# Changing a minibinder against a DUF2283 protein

The target was the DUF2283 domain-containing protein from Corynebacterium falsenii.

Target sequence: MQVDKASDSAFIPVRRAPGNTSEIIGVPPNPKIAGQVNLHVDDQGHVTGVELLSARTILPESAWNQADSARRQ

Starting minibinder: MTAEEYQAYWSTMKQDHVDPYEANKDDPEAAKRILRNAYLTAANTYKSILAEIKTKSPEEVAEYQPLLDEAKRKMEEYKRAQ

The two are predicted to dock like this:
């Protein structure tokens, strides 16, 4: 999982190698989630990753901290 | 979601992802990612409210209308800016 502190976002790739994003599909808002979930889809209709906006809010703190630590290595 | 819940959602997401674009649009590299996120935020809000009101009475739609209009305006503004 790749985190961006400046934009408060996270990206969870389906594969290690980056896929090509053809379209981004927003998941409809839900009152239990104080953020936005975006599906990245390629030109064949395969989900290549999940993007989170307001990632610090909607991720467990431990998951954010682990990803932030791994990014700095 | 009710109109009140959408307003709370939009207020939070606007603060987190839309207002930062307005504050940073003079920094080209920062603004590019923030603009994309502002657009995606506004677009998702607009499309979701538009779908929500399809089964509502005119009186109920009136409660959503100001938020629908704002989300649409921001979506279109940020689409043009990209």
């Amino acid at each position: 999982m790749q985190v961006d502190k400046a934009s408060d976002s996270a990206f969870i790739p389906v594969r290690r190698a980056p896929g090509n994003t053809s379209e981004i599909i927003g998941v409809p808002p839900n009152p239990k989630i104080a953020g936005q979930v975006n599906l990245h889809v390629d030109d064949q209709g395969h989900v290549t990753g999940v993007e989170l906006l307001s990632a610090r809010t909607i991720l467990p703190e431990s998951a954010w901290n682990q990803a932030d630590s791994a990014r700095r290595q | 979601m009710t109109a009140e819940e959408y307003q709370a959602y939009w207020s939070t997401m606007k603060q987190d992802h839309v207002d930062p674009y307005e504050a940073n649009k003079d920094d080209p590299e920062a603004a590019k990612r923030i603009l994309r996120n502002a657009y995606l935020t506004a677009a998702n809000t607009y499309k979701s409210i538009l779908a929500e009101i399809k089964t509502k009475s005119p009186e109920e739609v009136a409660e959503y209308q100001p938020l629908l209009d704002e989300a649409k305006r921001k979506m279109e503004e940020y689409k043009r800016a990209q």

Every structure and binding outcome here comes from computational prediction, not measurement.

## Arg73Ala

The Arg73Ala variant was predicted to bind more strongly than the starting design, and became the baseline. Position 73 sits in the binder's third helix, where neither side chain made steady contact with the target. Elsewhere, binder Tyr9 gained a hydrogen bond to the backbone of target Gly35, while binder Met13 stopped resting against target Gln36. Any benefit was probably indirect.

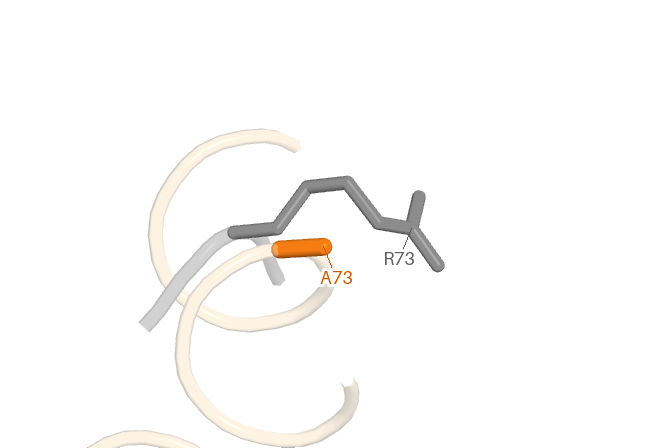
Arg73Ala, with the old side chain in gray and the new in orange; target residues, blue in other close-ups, are too distant to appear. These views use one predicted model apiece and draw its polar contacts as dashes; the discussion ignores those that don't recur across predictions.

## Asp16Gln and Ala71Leu

In terms of predicted binding, Asp16Gln with Ala71Leu was an improvement over the baseline, and both were kept. In the first helix, Asp16 had hydrogen-bonded to target Ser54 but lay near another negative charge, target Asp8. Neutral glutamine kept that bond and added one to the backbone of target Ala34. Position 71, in the third helix, had no lasting target contact before or after.

Binder Tyr9 also gained a hydrogen bond to target Gln36, binder Asn24 gained one to the backbone of target Ala6, and binder Met13 settled against target Ala34. In exchange, binder Glu5 left target Pro31, and binder His17 lost its packing against target Leu53 and its bond to the target's Ser54 backbone. Relief of charge repulsion is a plausible explanation, but neither change was tested alone.

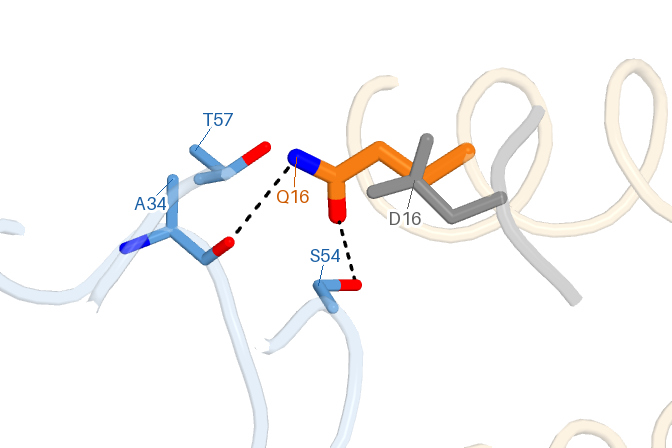
Asp16Gln with target Ala34, Ser54 and Thr57.

## Glu63Lys

Glu63Lys was predicted to leave binding unchanged, so the baseline stood. The change reversed a charge in the third helix, but neither residue engaged the target, which probably explains the indifference.

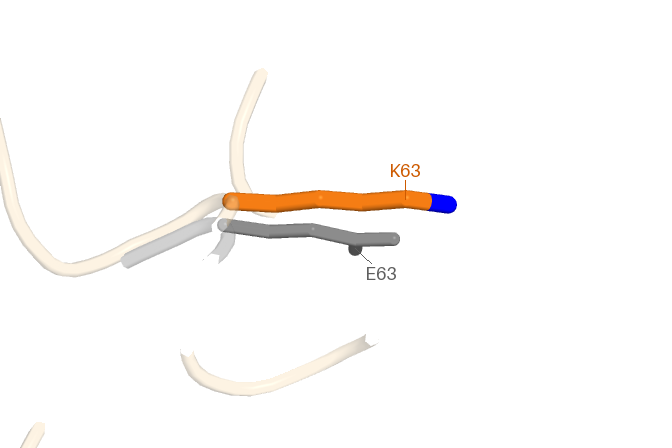
Glu63Lys, with no target residue near enough to show.

## Pro20Gln

The Pro20Gln variant bound more strongly than the baseline in the predictions, and the change was carried forward. Pro20, in the first helix, had only grazed target Ala6; glutamine instead brushed target Ser7, Asp8 and Ser54. Such light contacts hardly explain the gain. Proline lacks the backbone NH that helices use for hydrogen bonding, so replacing it may have steadied the helix while giving these polar neighbors a polar partner.

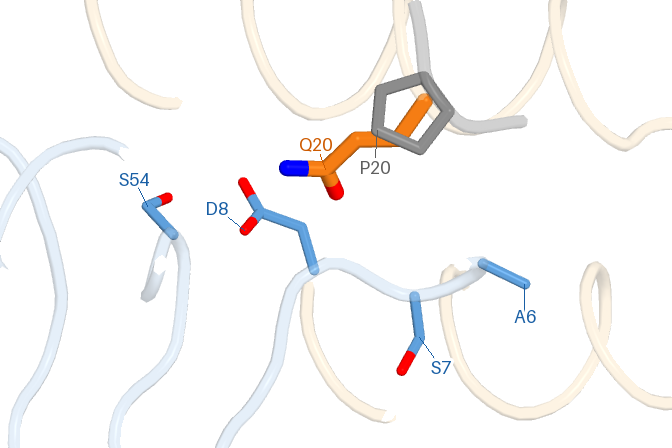
Pro20Gln with target Ala6, Ser7, Asp8 and Ser54.

## Tyr9Trp

For modelled binding, Tyr9Trp was neither a gain nor a loss, and tyrosine stayed. Both rings reached from the first helix to lie against target Pro29. Tyrosine hydrogen-bonded to target Gln36 and the Gly35 backbone, whereas tryptophan bonded to the backbone of target Asn30 and Ile33. Aromatic rings pair well with proline, and one set of polar contacts apparently made up for the other.

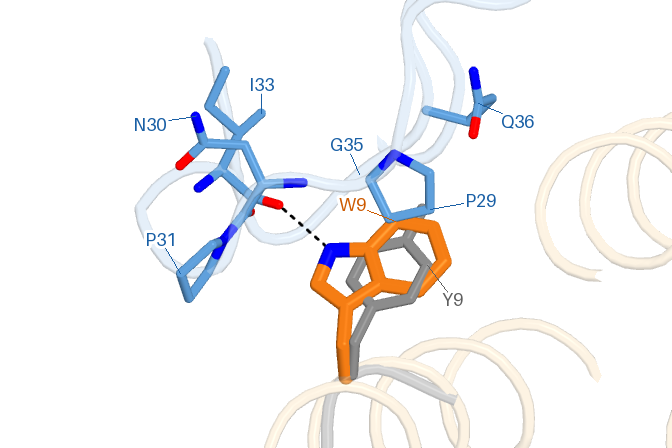
Tyr9Trp with target Pro29, Asn30, Ile33, Gly35 and Gln36.

## Glu63Lys

Tried on the baseline that now carried Gln20, Glu63Lys was again predicted to make no difference and was not kept. This third-helix position still had no steady partner on the target with either charge.

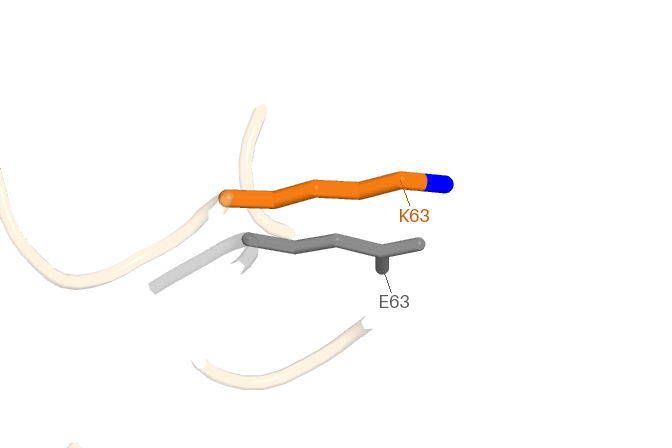
Glu63Lys, with the target too far away to draw.

## Arg36His

The Arg36His variant was predicted to bind less strongly than the baseline and was dropped. Arg36, in the binder's second helix, had formed a salt bridge with target Glu51, while histidine held no stable contact. Being shorter and mostly uncharged at neutral pH, it probably supplied neither the reach nor the charge that this carboxylate favors.

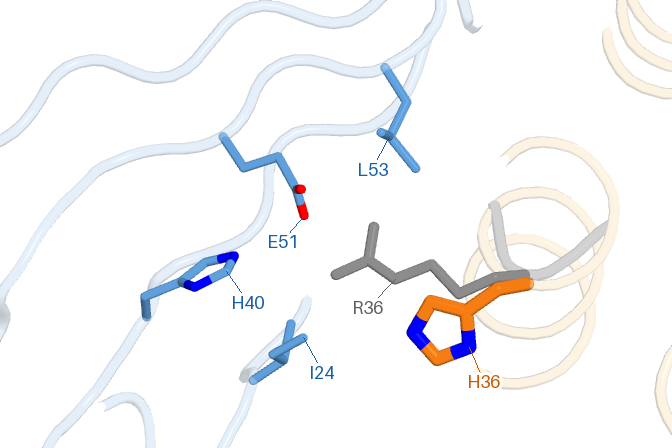
Arg36His with target Ile24, His40, Glu51 and Leu53.

## Thr12Ala

In terms of computed binding, Thr12Ala came out level with the baseline, which kept its threonine. This first-helix residue had only skimmed target Ala34, and alanine gave up even that. The contact evidently contributed little.

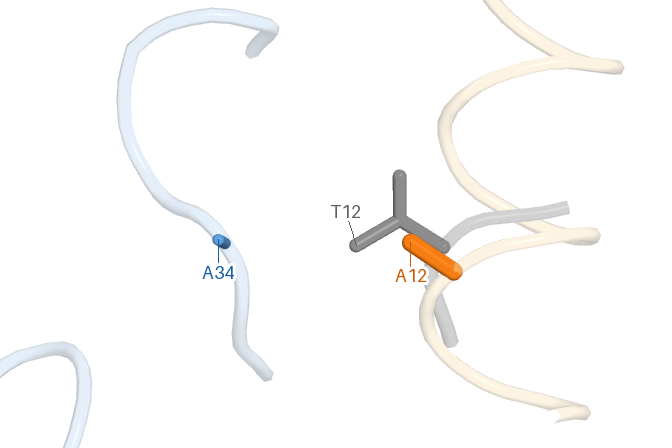
Thr12Ala beside target Ala34.

## Asn44His

Asn44His was predicted to weaken binding greatly and was discarded. From the second helix, Asn44 had nestled against target Gly26 and Gln36, hydrogen-bonding to both Gln36 and the target's Val27 backbone. Histidine kept the Val27 bond, added one to the Gly26 backbone and spread its packing across target Val27, Pro28 and Pro29, but lost the bond to Gln36.

Touching more of the target therefore did not help. The compact amide may fit this stretch of backbone in a way that a bulkier ring cannot.

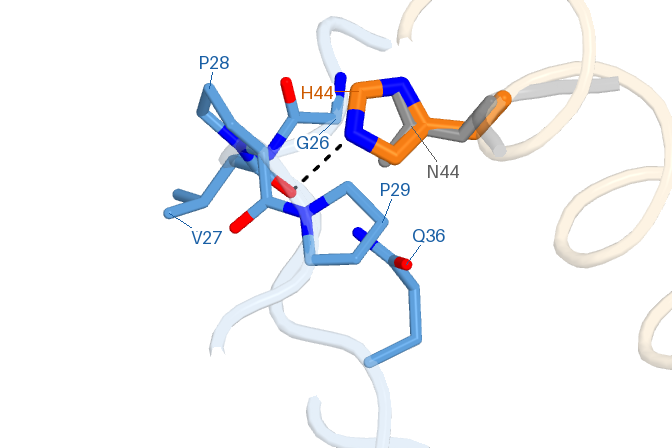
Asn44His with target Gly26, Val27, Pro28, Pro29 and Gln36.

## Ala51Glu

The Ala51Glu variant was expected to bind about as strongly as the baseline and was not adopted. Binder position 51, in the second helix, made no persistent target contact in either form, so the added charge seemingly had little to act on.

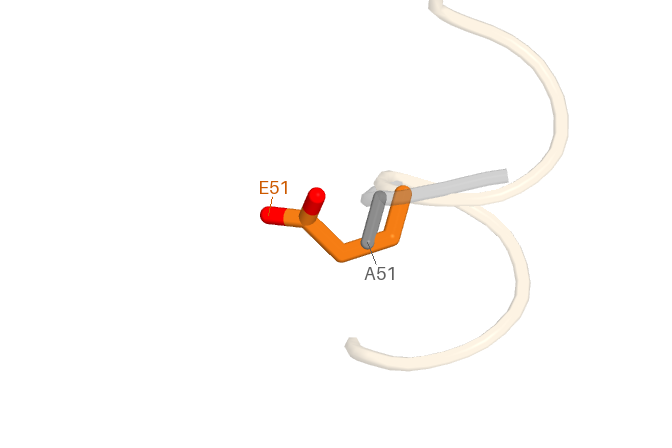
Ala51Glu, with no target residue within drawing range.

## Tyr9Trp and Lys32Arg

Together, Tyr9Trp and Lys32Arg brought neither a gain nor a loss in predicted binding, and neither was kept. Tryptophan again lay against target Pro29, trading tyrosine's bonds to target Gly35 and Gln36 for backbone bonds to target Asn30 and Ile33. Position 32, in the second helix, stayed positive and without a steady target partner.

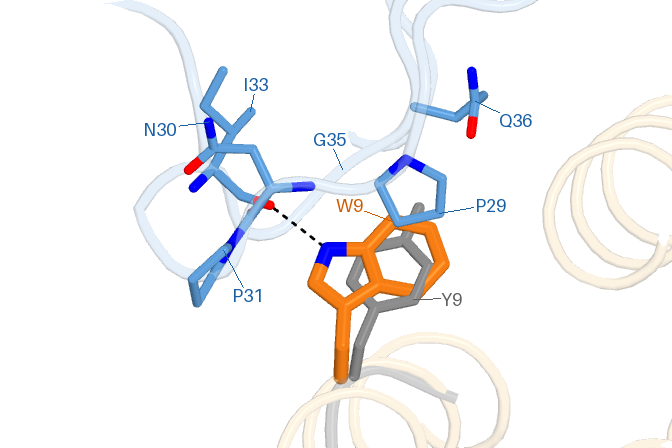
Tyr9Trp in the paired variant, with target Pro29, Asn30, Ile33, Gly35 and Gln36.

## Asn44Tyr

Asn44Tyr was predicted to weaken binding, so asparagine remained. Tyrosine pressed against target Ile25, Gly26 and Gln36 and hydrogen-bonded to the backbone of target Ile24, but gave up asparagine's bonds to target Val27 and Gln36. Both ring substitutions lost the Gln36 bond, suggesting that the amide's size and bonding geometry mattered. The contacts do not explain why histidine fared worse than tyrosine.

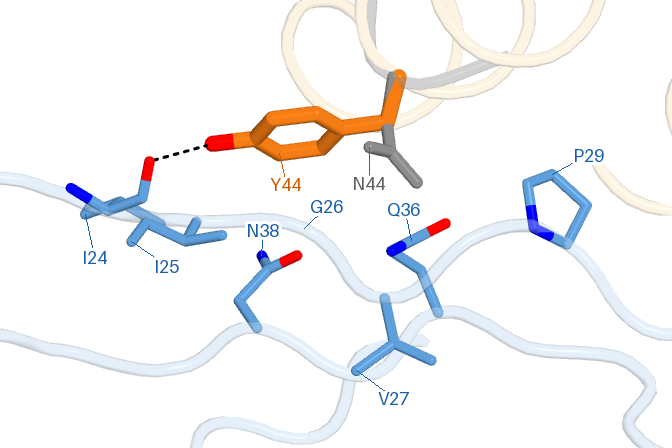
Asn44Tyr with target Ile24, Ile25, Gly26, Val27 and Gln36.

## Arg33Gln and Asn37Ser

The variant combining Arg33Gln and Asn37Ser was predicted to bind far less strongly than the baseline and was set aside. Both positions lie in the second helix. Glutamine lost arginine's salt bridge with target Asp4, making only glancing contact with that residue and target Ser7. Serine, though smaller than asparagine, still leaned on target Leu53. The lost salt bridge was the most visible difference, but this variant alone could not assign the blame.

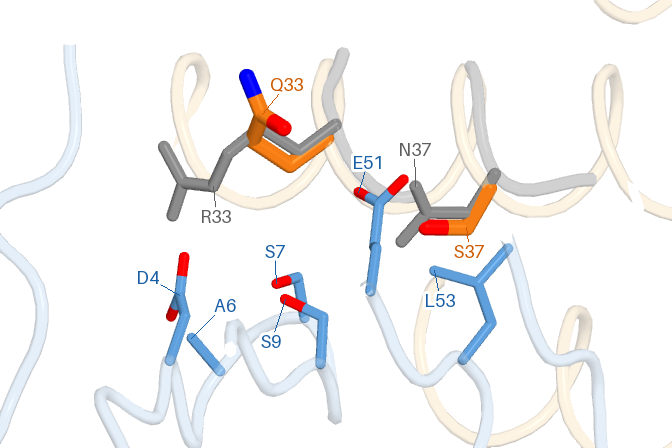
Arg33Gln and Asn37Ser with target Asp4, Ser7, Glu51 and Leu53.

## Arg33Gln

Alone, Arg33Gln was on a par with the baseline in modelled binding, and arginine was retained. The salt bridge to target Asp4 disappeared again, but Gln33 rested against target Ser7 and binder Gln20 gained a hydrogen bond to target Asp8, perhaps compensating.

The large loss in the paired variant thus pointed to Asn37Ser, either by itself or in combination with Arg33Gln. Serine may cover target Leu53 less well, though it was never tried alone.

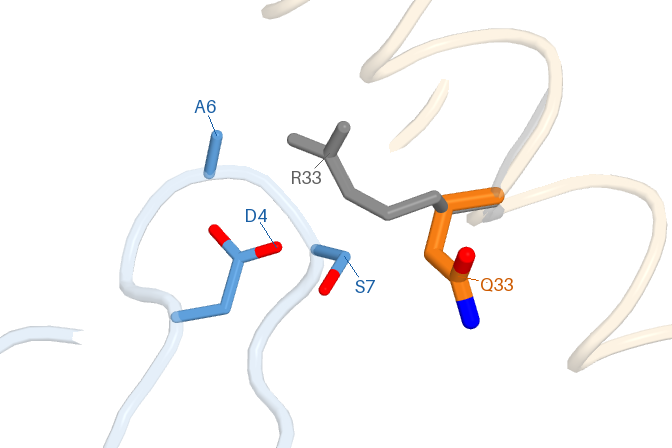
Arg33Gln with target Asp4, Ala6 and Ser7.

## Leu40Gln

In the computed comparison, Leu40Gln weakened binding and was rejected. Leu40, in the second helix, had only lightly touched target Ile24 and Asn38. Glutamine made a hydrogen bond to Asn38, but binder Arg36, one helical turn away, lost its salt bridge with target Glu51. As with Arg36His, losing that bridge accompanied a poorer prediction, so leucine may help by keeping the arginine in place.

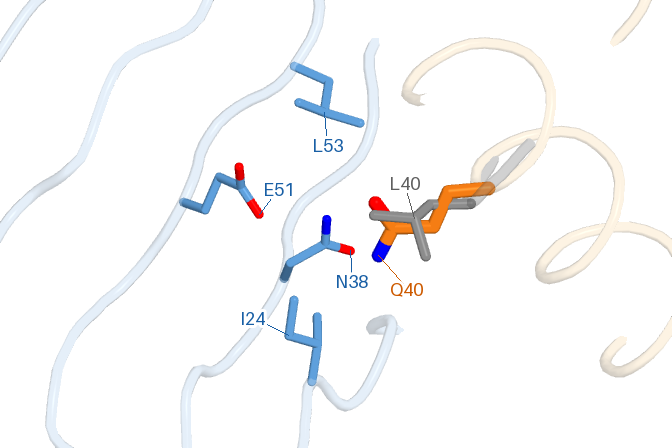
Leu40Gln with target Ile24, Asn38, Glu51 and Leu53.

## Met1Arg

For predicted binding, Met1Arg was a step backward from the baseline, and methionine stayed. In the binder's N-terminal loop, Met1 had lain across target Pro29, Asn30 and Pro31. Arginine held only Pro31, and binder Tyr6 also lost its packing against target Pro29. A flexible, nonpolar side chain probably suits these proline rings better than a charged one.

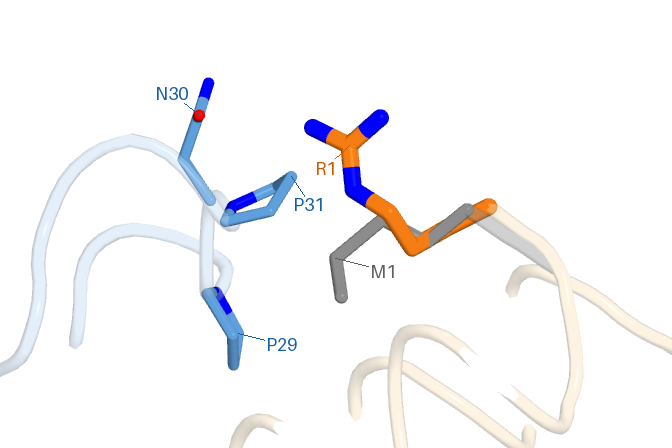
Met1Arg with target Pro29, Asn30 and Pro31.

## The resulting design and what the target favors

The best design carried Asp16Gln, Pro20Gln, Ala71Leu and Arg73Ala. It was predicted to bind far better than the starting design, with a confidently modelled interface.

Final sequence: MTAEEYQAYWSTMKQQHVDQYEANKDDPEAAKRILRNAYLTAANTYKSILAEIKTKSPEEVAEYQPLLDELKAKMEEYKRAQ

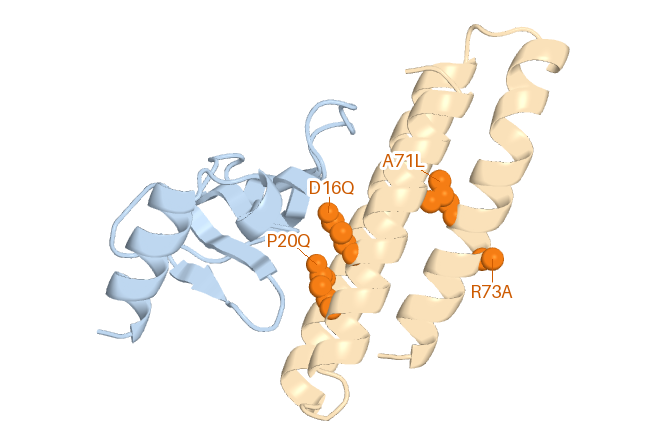
The final complex, with the target in pale blue, the binder in pale orange and the changed side chains as orange spheres.

The predictions favor covering the target's proline-rich loop around Pro29 with binder Met1, Tyr6, Tyr9 and Ser48, while binder Met13 lies against target Ala34 and Gly35. Position 1 prefers methionine to arginine, and position 9 accepts either tyrosine or tryptophan.

Along the second helix, they favor a small amide at 44 for bonding to target Val27 and Gln36, a long positive side chain at 36 for target Glu51, and leucine beside it at 40. Asparagine is the safer choice at 37, against target Leu53. Binder Arg33 pairs with target Asp4, although glutamine was tolerated while binder Asn37 remained.

Near target Asp8 and Ser54, the predictions favor neutral, polar glutamine at binder position 20 and probably at 16, with binder Asn24 bonding to the backbone of target Ala6. They argue against rings at 44, changes that break the salt bridge to target Glu51, and shortening positions 33 and 37 together.